The target was a glutaredoxin domain-containing protein from Thermoplasmata.

Target sequence: MIRLEMRKKPILFSLENCKRCEYVKSRIPDGVDIEIKTYPHDIKDWSPEQLAEACYYEVYTDLQRTAPILLLPDGRKITSVIEIKNLLKELKG

Starting minibinder sequence: NVSEEFRLKGVRARIKNGKWYIFVFLTDRKSGARVAAVLIISDGTLSIQVGSTDRDLQKRLERKGNKFARELLEEYRDEIKAAIEKLKAELQ

In silico complex, binder last:
Amino acid sequence: MIRLEMRKKPILFSLENCKRCEYVKSRIPDGVDIEIKTYPHDIKDWSPEQLAEACYYEVYTDLQRTAPILLLPDGRKITSVIEIKNLLKELKG
Amino acid sequence: NVSEEFRLKGVRARIKNGKWYIFVFLTDRKSGARVAAVLIISDGTLSIQVGSTDRDLQKRLERKGNKFARELLEEYRDEIKAAIEKLKAELQ
Repeated sequence: MIRLEMRKKPILFSLENCKRCEYVKSRIPDGVDIEIKTYPHDIKDWSPEQLAEACYYEVYTDLQRTAPILLLPDGRKITSVIEIKNLLKELKG
Repeated sequence: NVSEEFRLKGVRARIKNGKWYIFVFLTDRKSGARVAAVLIISDGTLSIQVGSTDRDLQKRLERKGNKFARELLEEYRDEIKAAIEKLKAELQ
């Protein structure tokens, strides 16, 4: 059986109370297939599952320096708001 | 000794892209801080990623690197084996 719909999708990692994150989320085009993972702003409040997840995706350290982070299916991590917006437009169409 | 410093909260196993991931969830007994250790096993190699709600603790454990990974494997051998067997059963 051909699974044309079973592609990895990008993941947007964001933090609560993050203006850059809110801006990027508000600019996600309709129809873009993207997963959004939002963690508390202060790492002290992260759950065990969030800690493990951030380590699994290798964004634990990166999220402490900047947010949001767009993780592409090919493994690239994009931290520029402008680049994230451009890439999300490309994913739409 | 790892069990003197940390309380074990759980162990889970996952396979993705031919790599084994062993998640070891701990609580620091002194501070109550959460620790998640992700052991990555692939092609005879071992590596570890550590997360913690306490930044200083995470940095200390990160500096231990594979020494910490081996300590976890030794101390929690039975729990890790059980998690692996549970995953194998779920995949059949």

All structures and effects on binding described here were computed with a model rather than measured.

### Candidate 1: Q49->E

The swap Q49->E put an acid on the binder's fourth strand, where the glutamine had rested against target C55. The candidate ranked lower than the starting design, which was kept. The model could not place it reliably on the target. Glutamate is nearly the same shape as glutamine, so its charge was the likely problem, perhaps through repulsion from nearby target E58.

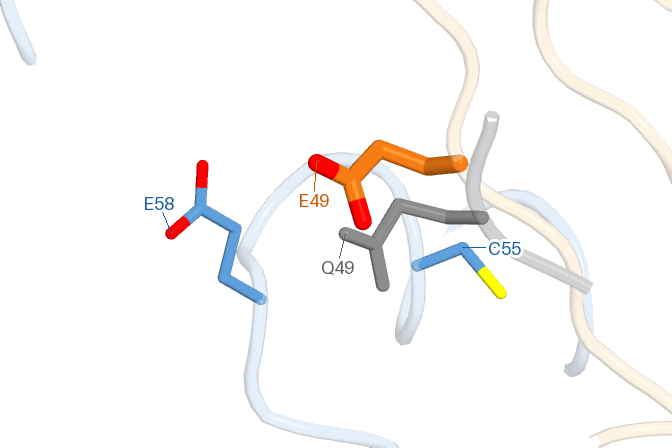
Binder swap Q49->E beside target C55 and E58, with the old side chain gray, the new one orange and target residues blue. Dashes in these pictures mark polar contacts in a single prediction; some don't hold up in repeat predictions, and the text doesn't count them.

### Candidate 2: V38->F + R55->L + Q58->M

Binder V38, on the third strand, lay against target C55. In the binder's first helix, R55 grazed target I43 and Q64, while Q58 leaned on target Y60. Swapping all three was predicted to impair binding severely, and no dependable pose emerged. Phenylalanine may have been too bulky for the valine's place, though its effect was not isolated.

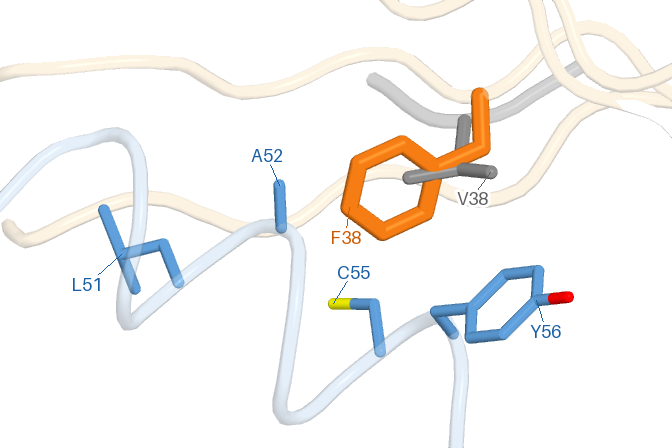
Binder swap V38->F with target L51, A52, C55 and Y56.

### Candidate 3: N17->G + R34->K + A69->G

Binder R34, on the third strand, hydrogen-bonded to the backbone of target W46 and lay against target P48. Loop residue N17 only brushed target K8, and A69, in the binder's second helix, had no lasting contact. This candidate ranked far higher and became the best design so far, with all three swaps carried forward.

K34 kept the arginine's contacts, and neither glycine engaged the target steadily. Elsewhere, binder T53 gained contact with target L51, and binder Q58 a hydrogen bond to target Y60. Binder K16 no longer sat close to the like charge of target K8, though it also lost its packing against target Y56. The binder may have settled into a better fit, but no single swap could be credited.

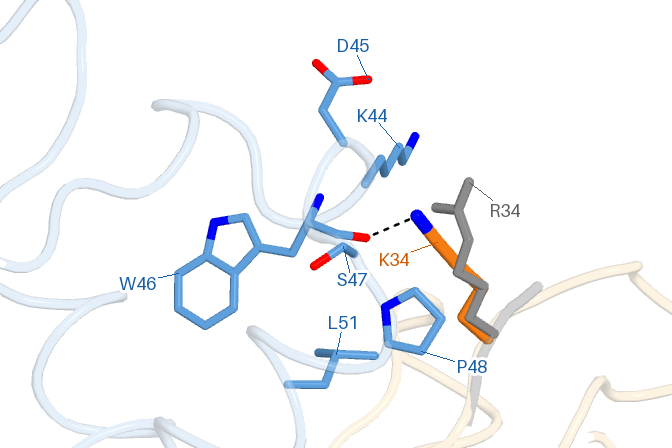
Binder swap R34->K with target K44 through P48 and L51.

### Candidate 4: F23->R + V38->A + Q49->K

On the binder's second strand, F23 covered target A52 and Y56. Binder V38 now touched target A52, and Q49 still met target C55. With these swaps the modelled interface deteriorated sharply relative to candidate 3, leaving no trustworthy pose. Adding positive charges while removing hydrophobic surface probably suited this largely nonpolar patch poorly.

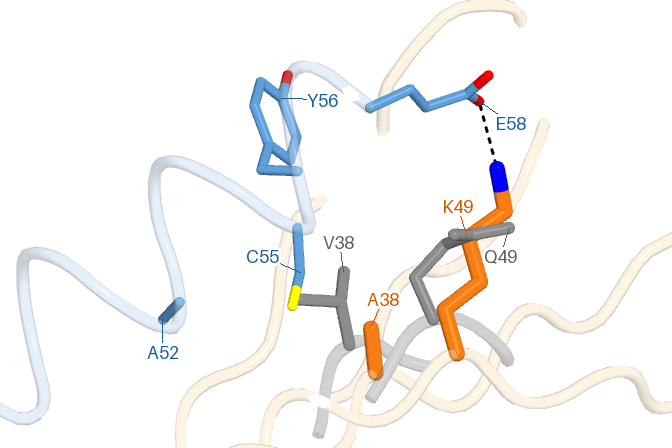
Binder swaps Q49->K + V38->A with target A52, C55, Y56 and E58.

### Candidate 5: R14->V + Y21->F + F23->L

Binder R14, on the first strand, and Y21 and F23, on the second, all pressed against target Y56, with F23 also reaching target A52. The combination was predicted to diminish binding. F21 held on to Y56, but V14 made no steady contact and L23 merely skimmed target I2. The shorter side chains likely left the target's tyrosine less well covered.

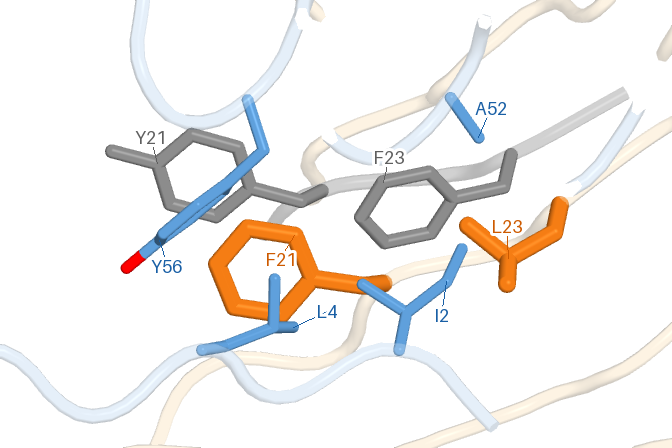
Binder swaps F23->L + Y21->F with target I2, L4, A52 and Y56.

### Candidate 6: T53->Y

Binder T53 sat in a loop, tucked against target K44 and L51. Tyrosine there ranked far lower than the best design so far, and the binder's position became uncertain. A site that fitted a small, branched threonine plausibly had no room for an aromatic ring.

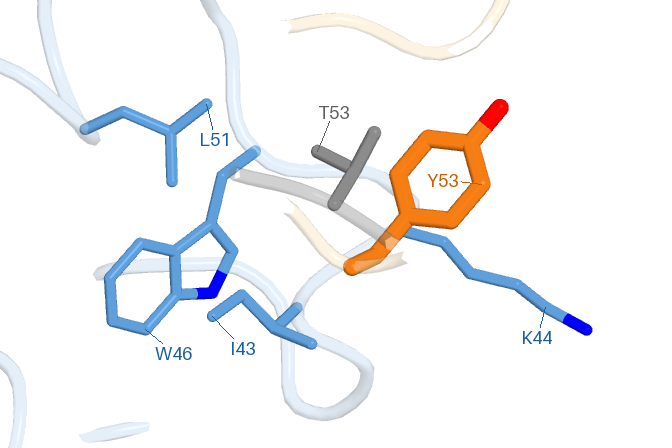
Binder swap T53->Y with target I43, K44, W46 and L51.

### Candidate 7: R14->A + Y21->E + Q49->V

These swaps replaced binder R14 and Y21, both lying on target Y56, along with Q49, which touched target C55. Predicted binding fell steeply, and the model found no convincing arrangement. Losing a long side chain and a ring around Y56 could explain this, although valine at binder position 49 may also have contributed.

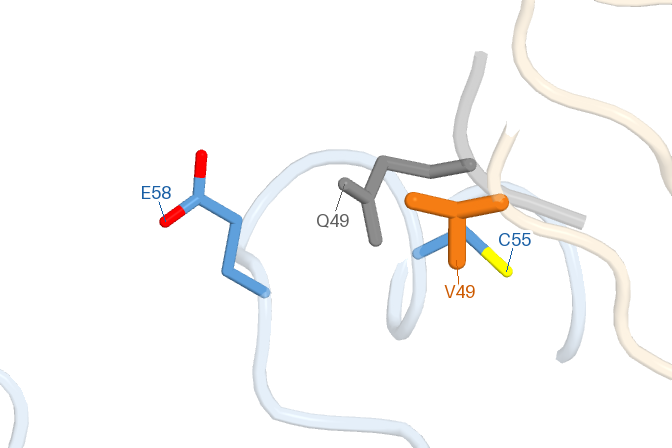
Binder swap Q49->V with target C55 and E58.

### Candidate 8: R14->K + T53->S + Q58->M

Binder R14 contacted target Y56, T53 met target K44 and L51, and Q58 both lay against and hydrogen-bonded to target Y60. The candidate ranked far lower, with a pose too uncertain to read. Serine lacks threonine's methyl group and methionine lacks glutamine's amide, so small losses in packing and hydrogen bonding may have added up.

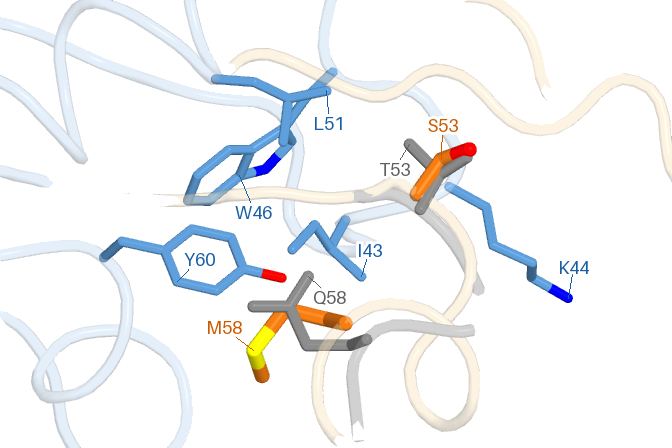
Binder swaps T53->S + Q58->M with target I43, K44, W46, L51 and Y60.

### Candidate 9: S52->Y

Binder S52, on the fourth strand, used its backbone to hydrogen-bond with target Y60. Tyrosine in its place was predicted to impair binding greatly. The backbone bond survived, so the contacts did not explain the drop.

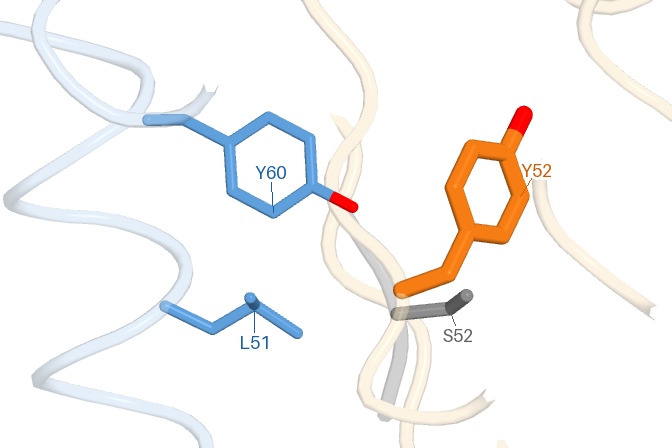
Binder swap S52->Y with target L51 and Y60.

### Candidate 10: G51->I

Next along the same strand, binder G51 lightly touched target L51, C55 and Y60. With isoleucine, the modelled interface deteriorated badly and no reliable pose remained. Glycine's lack of a side chain may have been what let the strand approach the target so closely.

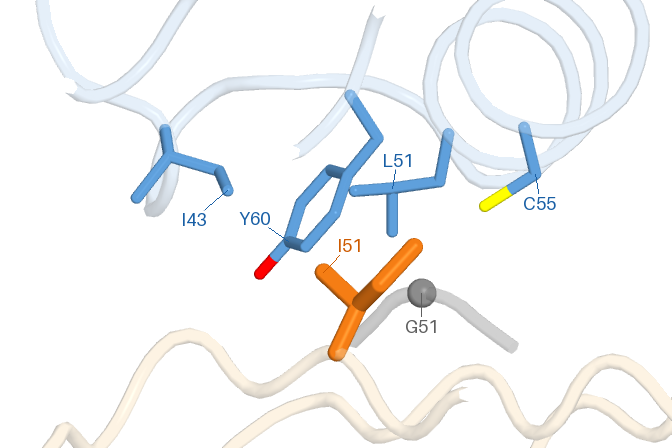
Binder swap G51->I with target I43, L51, C55 and Y60.

### Candidate 11: G51->Y

The same binder glycine, facing target L51, C55 and Y60, was swapped for tyrosine. This too ranked far below candidate 3 and could not be placed with confidence. A flat ring apparently fitted no more comfortably than a branched chain, pointing to a shortage of space.

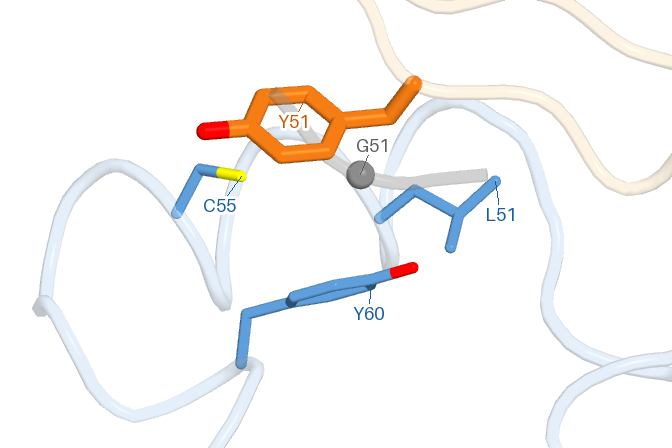
Binder swap G51->Y with target L51, C55 and Y60.

### Candidate 12: K16->E + F25->L + A36->E

On the binder's first three strands, K16 grazed target Y56, F25 lay over target P48 and A52, and A36 nestled against target L51 and A52. The swaps were predicted to diminish binding drastically, and the resulting pose was unreliable. Burying glutamate at position 36 against nonpolar side chains was a plausible cause, though the other swaps could not be ruled out.

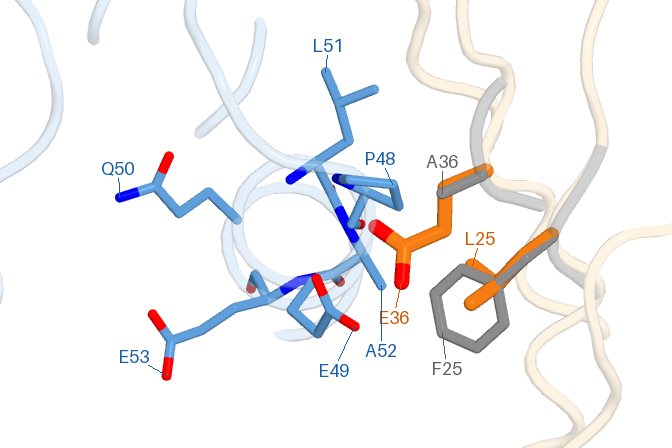
Binder swaps A36->E + F25->L, laid onto the earlier design's pose, with target P48 through E53.

### Candidate 13: K16->T

Binder K16, with its glancing contact on target Y56, was now swapped alone for threonine. The modelled interface improved, and this candidate replaced candidate 3 as the best design so far.

T16 made only faint contact with target E5 and Y56, too little to explain the gain clearly. Threonine generally favors β-strands, so it may have steadied the first strand while removing a flexible, charged side chain from the rim of the interface.

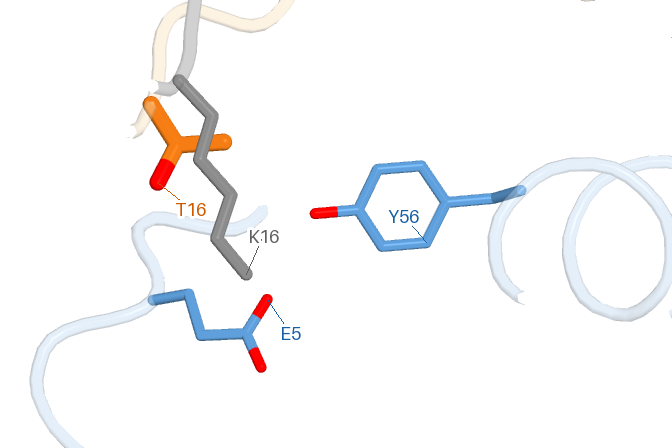
Binder swap K16->T with target E5 and Y56.

### Candidate 14: R12->E + K34->R + Q58->I

Binder R12, on the first strand, just reached target M1. K34 engaged the backbone of target W46 and rested on target P48, while Q58 hydrogen-bonded to target Y60. The candidate ranked far lower than candidate 13.

E12 lay against M1 and hydrogen-bonded to the backbone of target I2, and R34 reproduced the lysine's contacts. I58 still touched Y60 but could not supply the hydrogen bond, and binder T53 lost target L51. Both lost interactions had appeared with candidate 3, which suggested that they mattered more than the new contacts at the target's N-terminus.

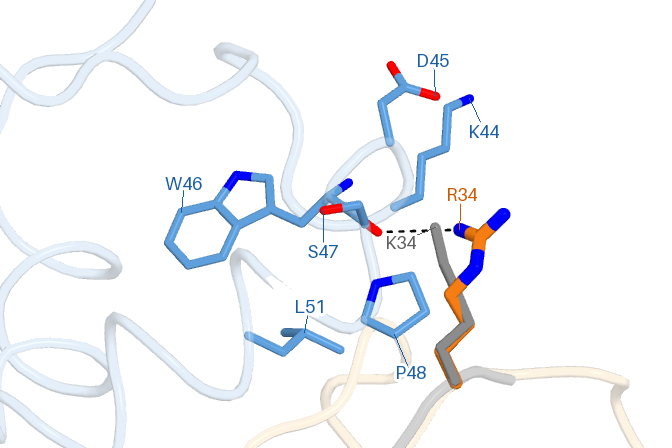
Binder swap K34->R with target K44 through P48 and L51.

### Candidate 15: A13->S + F23->I + A36->I

Binder A13, on the first strand, had no persistent target contact, whereas F23 met target Y56 and A36 met target L51 and A52. The model predicted much weaker binding and gave no firm placement. Isoleucine may have crowded the alanine's site, failed to replace the ring against Y56, or both.

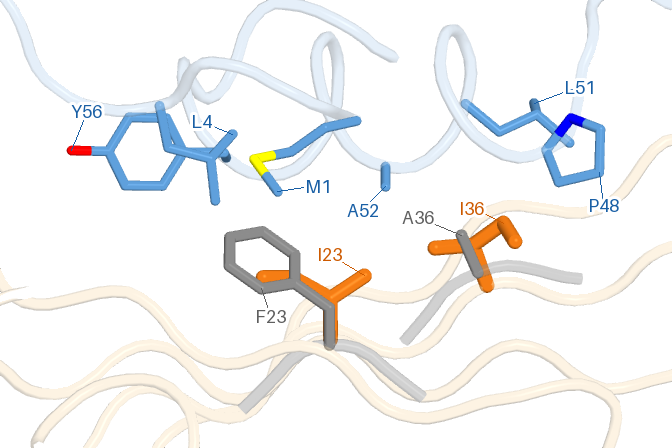
Binder swaps A36->I + F23->I with target M1, L4, P48, L51, A52 and Y56.

### Candidate 16: G51->L

Leucine replaced binder G51, which still lay in light contact with target L51, C55 and Y60. The candidate ranked far lower, again without a credible pose. Together with isoleucine and tyrosine, this suggested that the position could not accommodate a large side chain. Small ones were not tried.

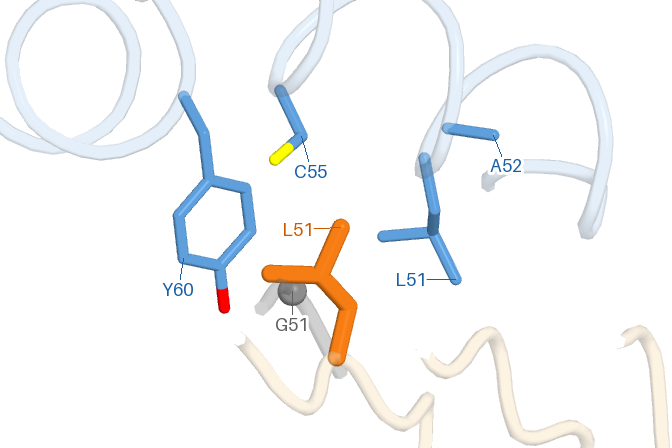
Binder swap G51->L with target L51, A52, C55 and Y60.

### Candidate 17: V24->I + Q49->E + Q58->L

Binder V24, on the second strand, made no regular contact with the target. Q49 lay against target C55 and E58, and Q58 held its hydrogen bond to target Y60. The swaps were predicted to impair binding heavily, and the pose was uncertain. Glutamate at position 49 had already ranked lower alone, and losing the amide at binder position 58 probably added to the cost.

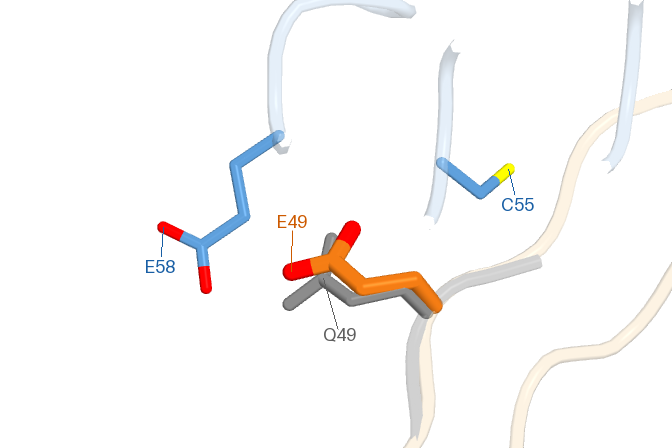
Binder swap Q49->E with target C55 and E58.

### The final design and what the predictions favored

Candidate 13 was the best overall. It carried K16->T + N17->G + R34->K + A69->G and ranked far higher than the starting design.

Final sequence: NVSEEFRLKGVRARITGGKWYIFVFLTDRKSGAKVAAVLIISDGTLSIQVGSTDRDLQKRLERKGNKFGRELLEEYRDEIKAAIEKLKAELQ

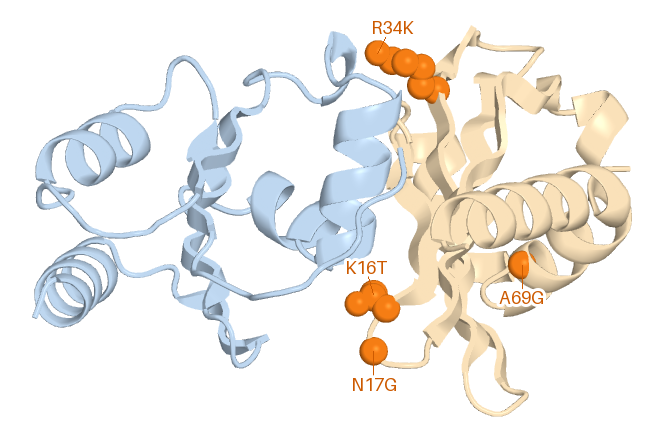
The whole final complex, with the target pale blue, the binder pale orange and side chains that differ from the start as orange spheres.

The predictions favored a binder sheet fitted closely to the target's helical surface from P48 to Y56. Long or aromatic side chains at binder R14, Y21 and F23 surrounded target Y56, and binder F25 covered target P48 and A52. Smaller nonpolar residues sat alongside, with binder A36 against target L51 and A52 and binder V38 against target C55. Glycine was preferred at binder position 51.

Polar residues held the edges. Binder K34 bonded to the backbone of target W46, compact T53 fitted against target K44 and L51, and neutral Q49 lay beside target C55 and E58. Binder Q58 and the backbone of binder S52 hydrogen-bonded to target Y60.

The clearest things to avoid, each shown by single swaps, were large side chains at binder positions 51 to 53 and glutamate at 49, while threonine was favored over lysine at 16. Combined swaps argued less directly against charges in the nonpolar center, extra bulk at binder positions 36 and 38, thinner cover over target Y56, and giving up the glutamine's hydrogen bond to target Y60.